# Side-chain substitutions in a minibinder against a peptidase A2 protein

The target was a peptidase A2 domain-containing protein from unclassified Deltaproteobacteria.

Target sequence: MADFKYELLKGVPFLTAIITGKHLQFSGRFIVDTGAAMTIIRTPRIDALGYSANEALRVFNVESVIGKEKGYTIRIKKFEIFNKYFDDFEVAALDLPSHYHIDGLIGMNVLGQFDWCMHPKEDIISLR

Starting binder sequence: SYEERKREADRQFEYYKREAKRVLEEEGEDALYDLIRVVAQKGVFSLFRFILFVWELIRRFRS

Backbone model:
């Protein structure tokens, strides 16, 4: 079991993750989203890592209060969080609002590999 | 079952949308941030979907 402290900003829990692509690596800010099926990375970040929609595994649509958005899934070289590596890792690329400097969401294709628990009084997520 | 989980998720999402409106109108933005913390712990529906709704709600309230 390990504890990871998240940053709470206006009620939203954020964690840092490292994303490695074809030629670049960046550290990004991610919302912890236990209700999301897929980890999402903003499309401009996916592009900067050297990927494009031509390499998509699947294409999908997402509907929200701000409208309909088209996204795709793609396999990136590495996703690193919780002191773990996720190699050849499938993520969703989606055009997310850049308000609040959000690089993506951490979803259940990461979190679902753990027995997780959030501790809001300490701003910690515990993983087993 | 999947269908049961989806109906529950939809039900809770509608409930928390109504609570967000009430809380913002009656208690203000800081109380709404506390509600976001509650939703973040649920995992029944996407936190990001809820946050988009909240951001739009605040925008409309301020205008």

Every structure and binding verdict here came from computed predictions of the interface, not from measurement.

## 1. Y33→F/F45→Y/L47→M

For Y33→F/F45→Y/L47→M, binding was expected to be far weaker than for the starting design, our initial baseline. Binder Y33, on helix 2, had rested against target K10, while loop residue F45 only grazed the target. Binder L47, on helix 3, had touched target P13 and made a backbone hydrogen bond to target D33. The variant could not be placed reliably, and no single substitution could be blamed.

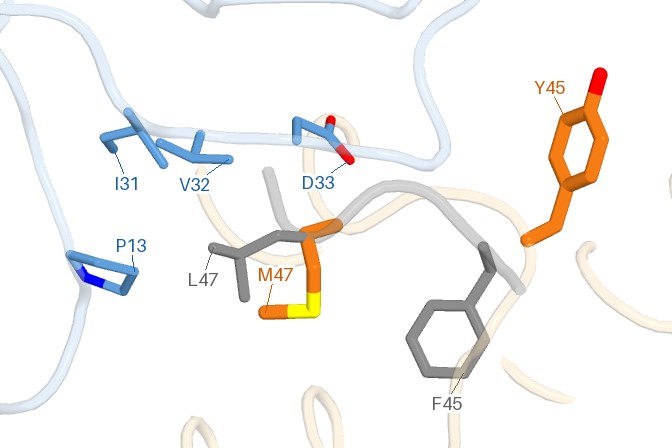
L47→M and F45→Y, with old side chains gray, new ones orange, and target P13, I31, V32 and D33 blue. Here and below, any dashes link polar atoms that lie close in one sampled model; the discussion ignores those that don't recur across predictions.

## 2. I36→T/V44→E/I51→V

Against the baseline, I36→T/V44→E/I51→V was predicted to bind better, and it became the new baseline. The smaller binder T36 kept target G11 but lost V12. Binder V51 still met target V12, and loop position 44 remained without a lasting contact. Elsewhere, binder R37 left target G11 and gained a salt bridge to target D123, perhaps outweighing a new like-charge approach between binder R62 and target K10. No substitution could be credited alone.

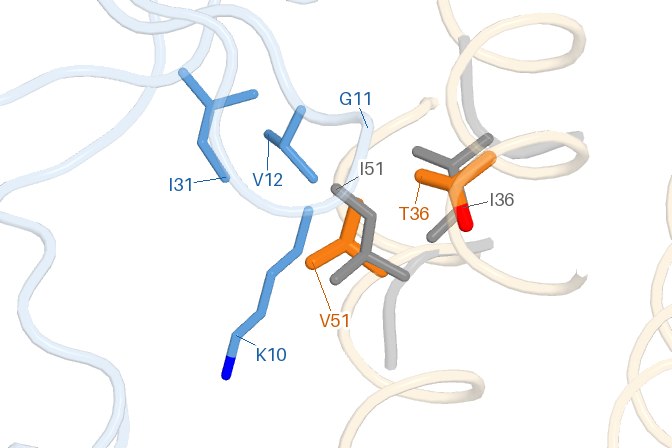
I36→T and I51→V with target K10, G11, V12 and I31.

## 3. Y33→M/F48→L/W55→A

Had Y33→M/F48→L/W55→A been adopted, the predicted hold on the target would have been far weaker. Binder F48 had nestled among target I31, L96, I102 and L105, while binder Y33 and W55 met target K10 and Y100, respectively. No dependable binding arrangement emerged, possibly because removing three aromatic side chains sacrificed too much contact surface.

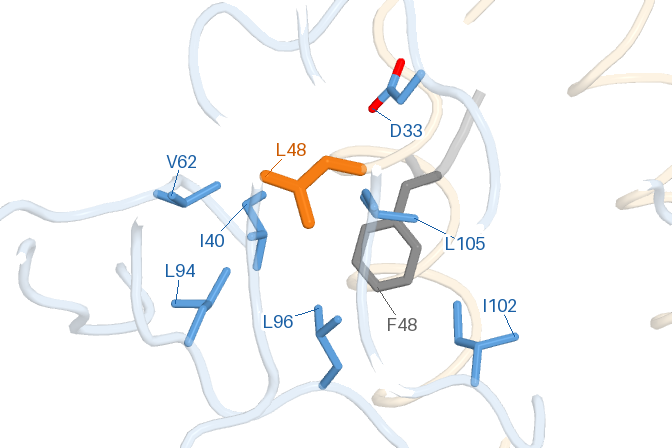
F48→L with target D33, L96, I102 and L105.

## 4. R37→Y/L47→P/E56→D

For R37→Y/L47→P/E56→D, expected binding fell far below the baseline's, and the binder's position was uncertain. Tyrosine could not reproduce binder R37's salt bridge to target D123, and aspartate shortened the side chain that reached target V65. Proline, lacking an amide hydrogen, may have disrupted binder L47's backbone bond to target D33.

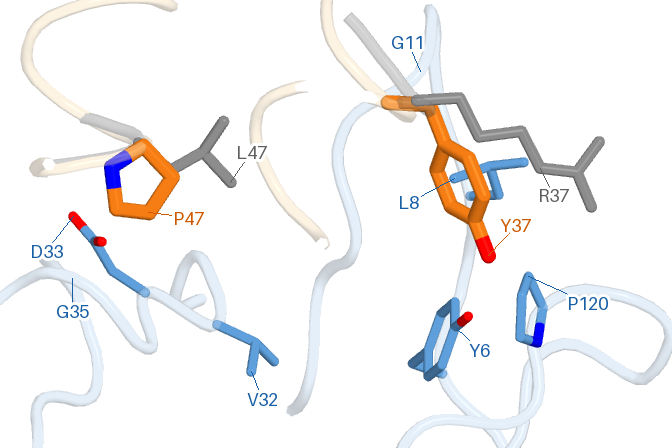
R37→Y and L47→P laid onto the baseline's pose, with target L8, D33 and P120.

## 5. A40→S/S46→P/L47→G

Compared with the baseline, A40→S/S46→P/L47→G was computed to bind far worse, with no trustworthy placement. Binder A40 and L47 had both touched target P13, and binder S46 and L47 had hydrogen-bonded to target D33. Losing the loop's hydroxyl and the leucine side chain, while making position 40 polar, plausibly undermined both patches.

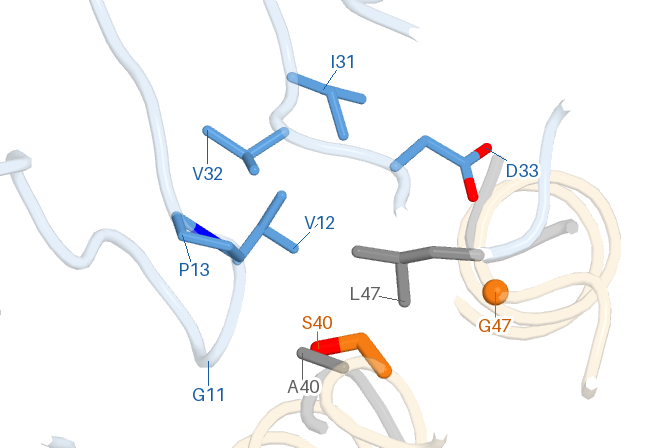
L47→G and A40→S laid onto the baseline's pose, with target P13, I31 and D33.

## 6. E56→S

With E56→S in place, the target was predicted to be held far more weakly. Binder E56, on helix 3, had lain against target V65, which serine scarcely reached. Binder L52 also lost target I66, although binder R37 regained target G11. Glutamate's length may have helped seat the helix against this target loop.

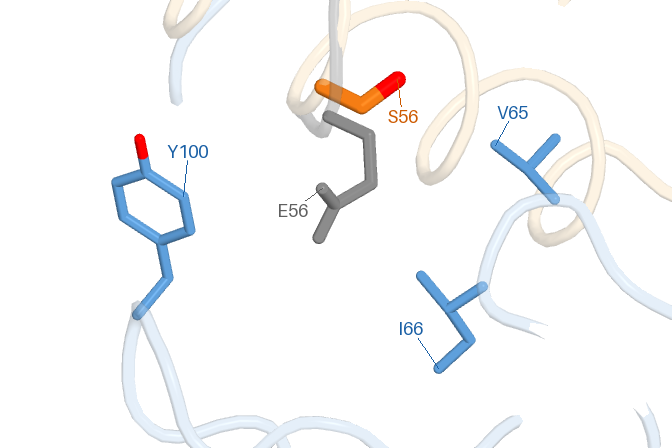
E56→S with target V65, I66 and Y100.

## 7. T36→S/F45→Y/R60→A

For T36→S/F45→Y/R60→A, binding was expected to be much weaker than the baseline's. Binder T36 had contacted target G11, whereas binder F45 only brushed target D33 and G35, and binder R60 brushed target V65. Such modest contacts did not explain why no convincing complex emerged.

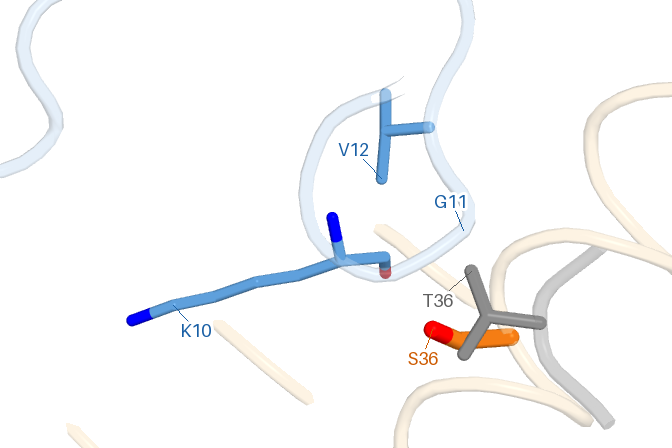
T36→S laid onto the baseline's pose, with target K10, G11 and V12.

## 8. F48→E

Set against the baseline, F48→E was predicted to bind far worse and could not be positioned with confidence. The binder's ring had occupied the hydrophobic pocket of target I31, L96, I102 and L105. A carboxylate there would probably shed its water without finding a compensating partner.

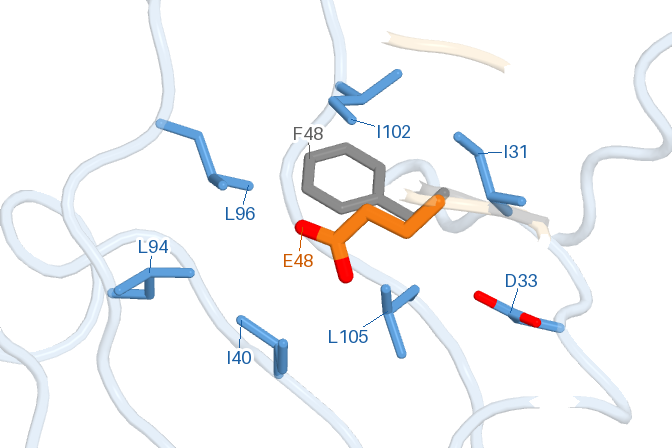
F48→E laid onto the baseline's pose, with target I31, L96, I102 and L105.

## 9. F45→N/F48→Y/L52→G

Had F45→N/F48→Y/L52→G been adopted, the modelled grip would have been far weaker. Besides altering the binder's loop, it added a hydroxyl to the ring in the hydrophobic pocket and removed the leucine touching target I66 and Y100. Glycine may also have loosened helix 3, but without a reliable complex these causes stayed unresolved.

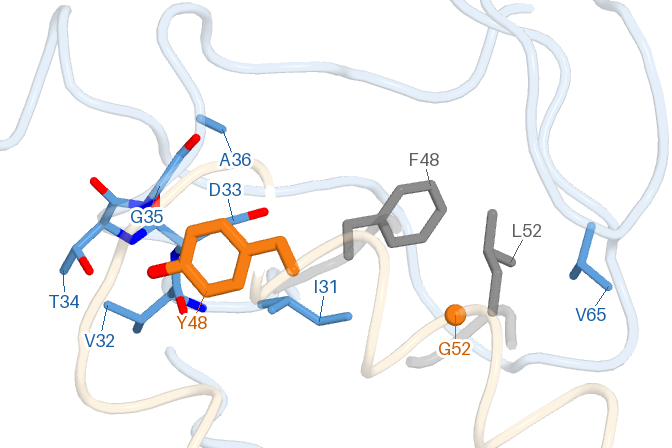
F48→Y and L52→G laid onto the baseline's pose, with target I31, D33 and V65.

## 10. R37→K/Q41→A/F48→L

For R37→K/Q41→A/F48→L, expected binding was far weaker than the baseline's. Binder K37 preserved the salt bridge to target D123 and the hydrogen bond to target P120's backbone, but binder A41 hardly reached that proline. Binder L48 kept its backbone bond to target D33 yet touched only L105 in the target's pocket. Binder L52 lost target I66. The thinner packing apparently outweighed binder W55's new contacts with target K10, V12 and F14.

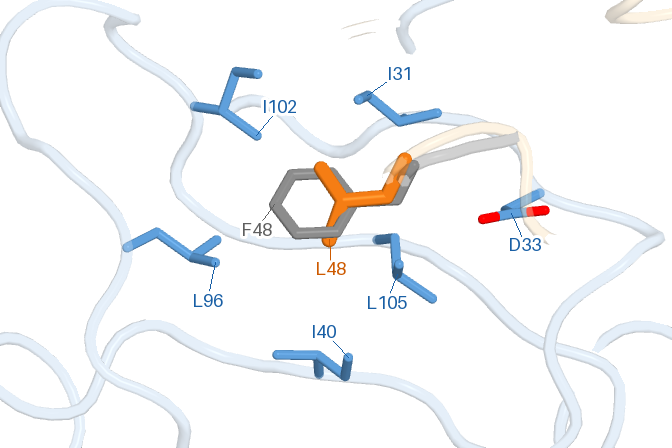
F48→L with target I31, D33, L96, I102 and L105.

## 11. G43→V

Relative to the baseline, G43→V was computed to bind far worse, leaving its placement in doubt. Binder G43 sat in the loop, just skimming target T34 and G35. Branched valine may have crowded that approach or resisted a turn that glycine allowed.

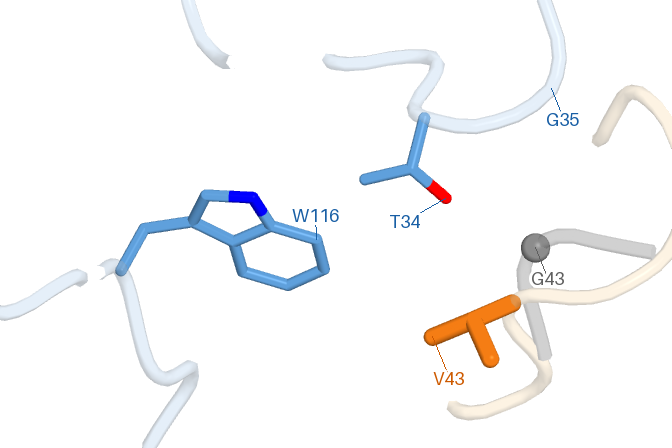
G43→V with target T34, G35 and W116.

## 12. W55→E

With W55→E in place, the target was predicted to be held more tightly, and this design became the baseline. Binder W55, on helix 3, had leaned on target Y100. Glutamate kept that contact, added a hydrogen bond to it and reached target H99, suggesting that this site suited a polar partner. Binder V51 switched from target V12 to Y100, and binder R62 no longer approached the like-charged target K10, which may also have helped.

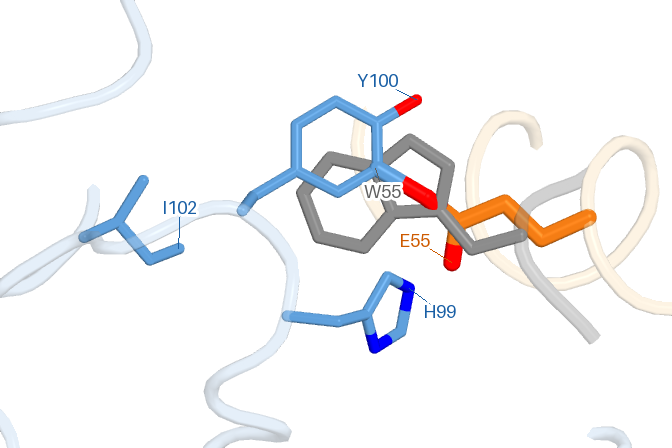
W55→E with target H99, Y100 and I102.

## 13. L52→M

For L52→M, binding was expected to be on par with the baseline's, so leucine stayed. The flexible methionine kept target I66 and added target S64 and P97. Binder F48 gained target I102, while binder E56 lost target V65. These gains and losses may have cancelled.

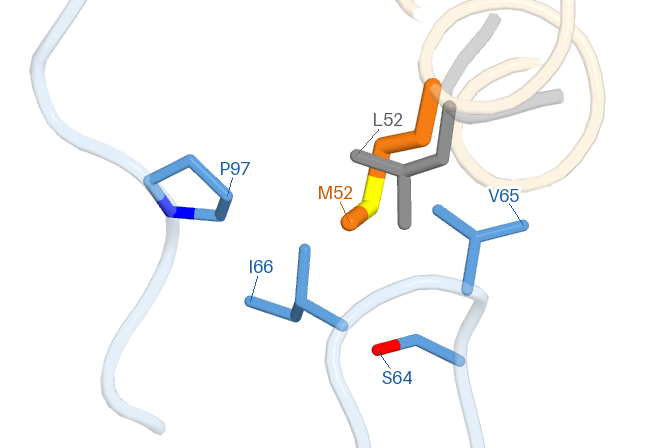
L52→M with target S64, V65, I66 and P97.

## 14. Y33→V

Against the baseline, Y33→V was predicted to bind worse. Valine still touched target K10, while binder R37 traded packing against target P120 for G11. Tyrosine's broad ring may have covered the lysine's hydrocarbon stem better than a short, branched side chain could.

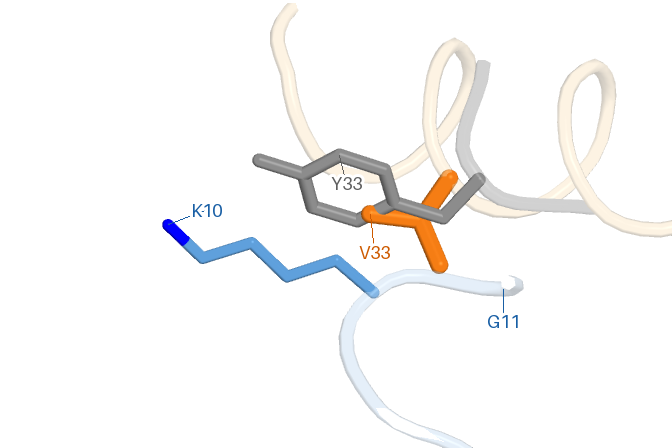
Y33→V with target K10 and G11.

## 15. S46→F

Had S46→F been adopted, the predicted hold would have been far weaker. Binder S46 had hydrogen-bonded from the loop to target D33. Phenylalanine offered no hydroxyl and probably crowded this polar site, and no credible binding arrangement was found.

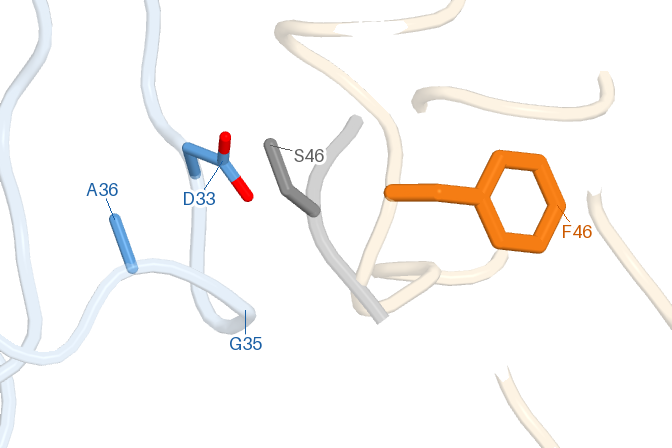
S46→F with target D33, G35 and A36.

## 16. A40→Y

For A40→Y, binding was expected to be far weaker than the baseline's. Binder A40, on helix 2, had sat against target P13. Tyrosine also reached target Y6, M118 and P120, hydrogen-bonding to Y6. However, binder K42 lost its backbone bond to target T34, and binder R37 and E56 lost packing against target P120 and V65, respectively. The bulky ring may have displaced the surrounding interface.

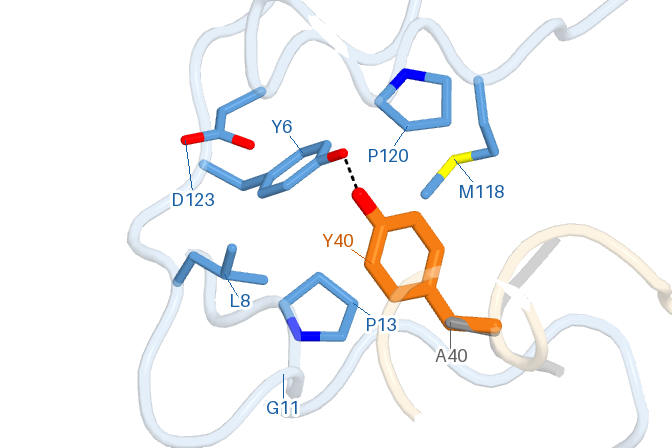
A40→Y with target Y6, P13, M118 and P120.

## What the predictions favored

The best design was design 12, which carried I36→T/V44→E/I51→V/W55→E. Its interface was modelled confidently, and its predicted binding was far better than the start's.

Final binder sequence: SYEERKREADRQFEYYKREAKRVLEEEGEDALYDLTRVVAQKGEFSLFRFVLFVEELIRRFRS

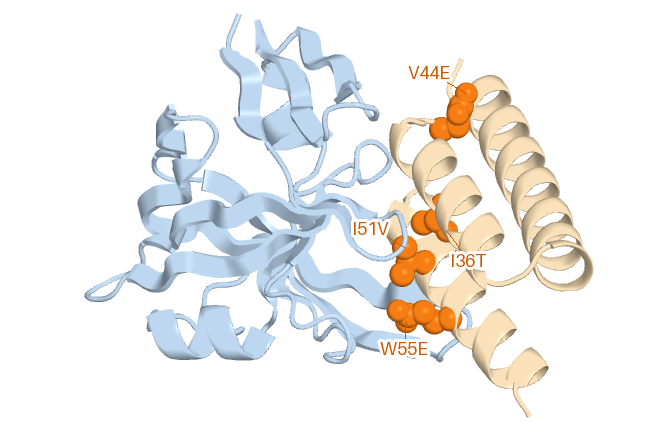
The final complex, with the target pale blue, the binder pale orange and side chains differing from the start as orange spheres.

On binder helix 3, the predictions favored phenylalanine at 48 for the pocket of target I31, L96 and L105, glutamate at 55 to hydrogen-bond with target Y100, leucine or methionine at 52 against target I66, and glutamate over serine at 56 beside target V65. In the binder's loop they favored glycine at 43 and serine at 46, which engaged target D33 together with the backbone of binder L47 and F48.

On binder helix 2, they favored tyrosine over valine at 33 and a small alanine at 40. Binder R37 supplied a positive charge for target D123 and binder Q41 met target P120, though neither was varied alone. The predictions argued against a negative charge in the hydrophobic pocket and against bulk at binder positions 40, 43 and 46, even where it added contacts.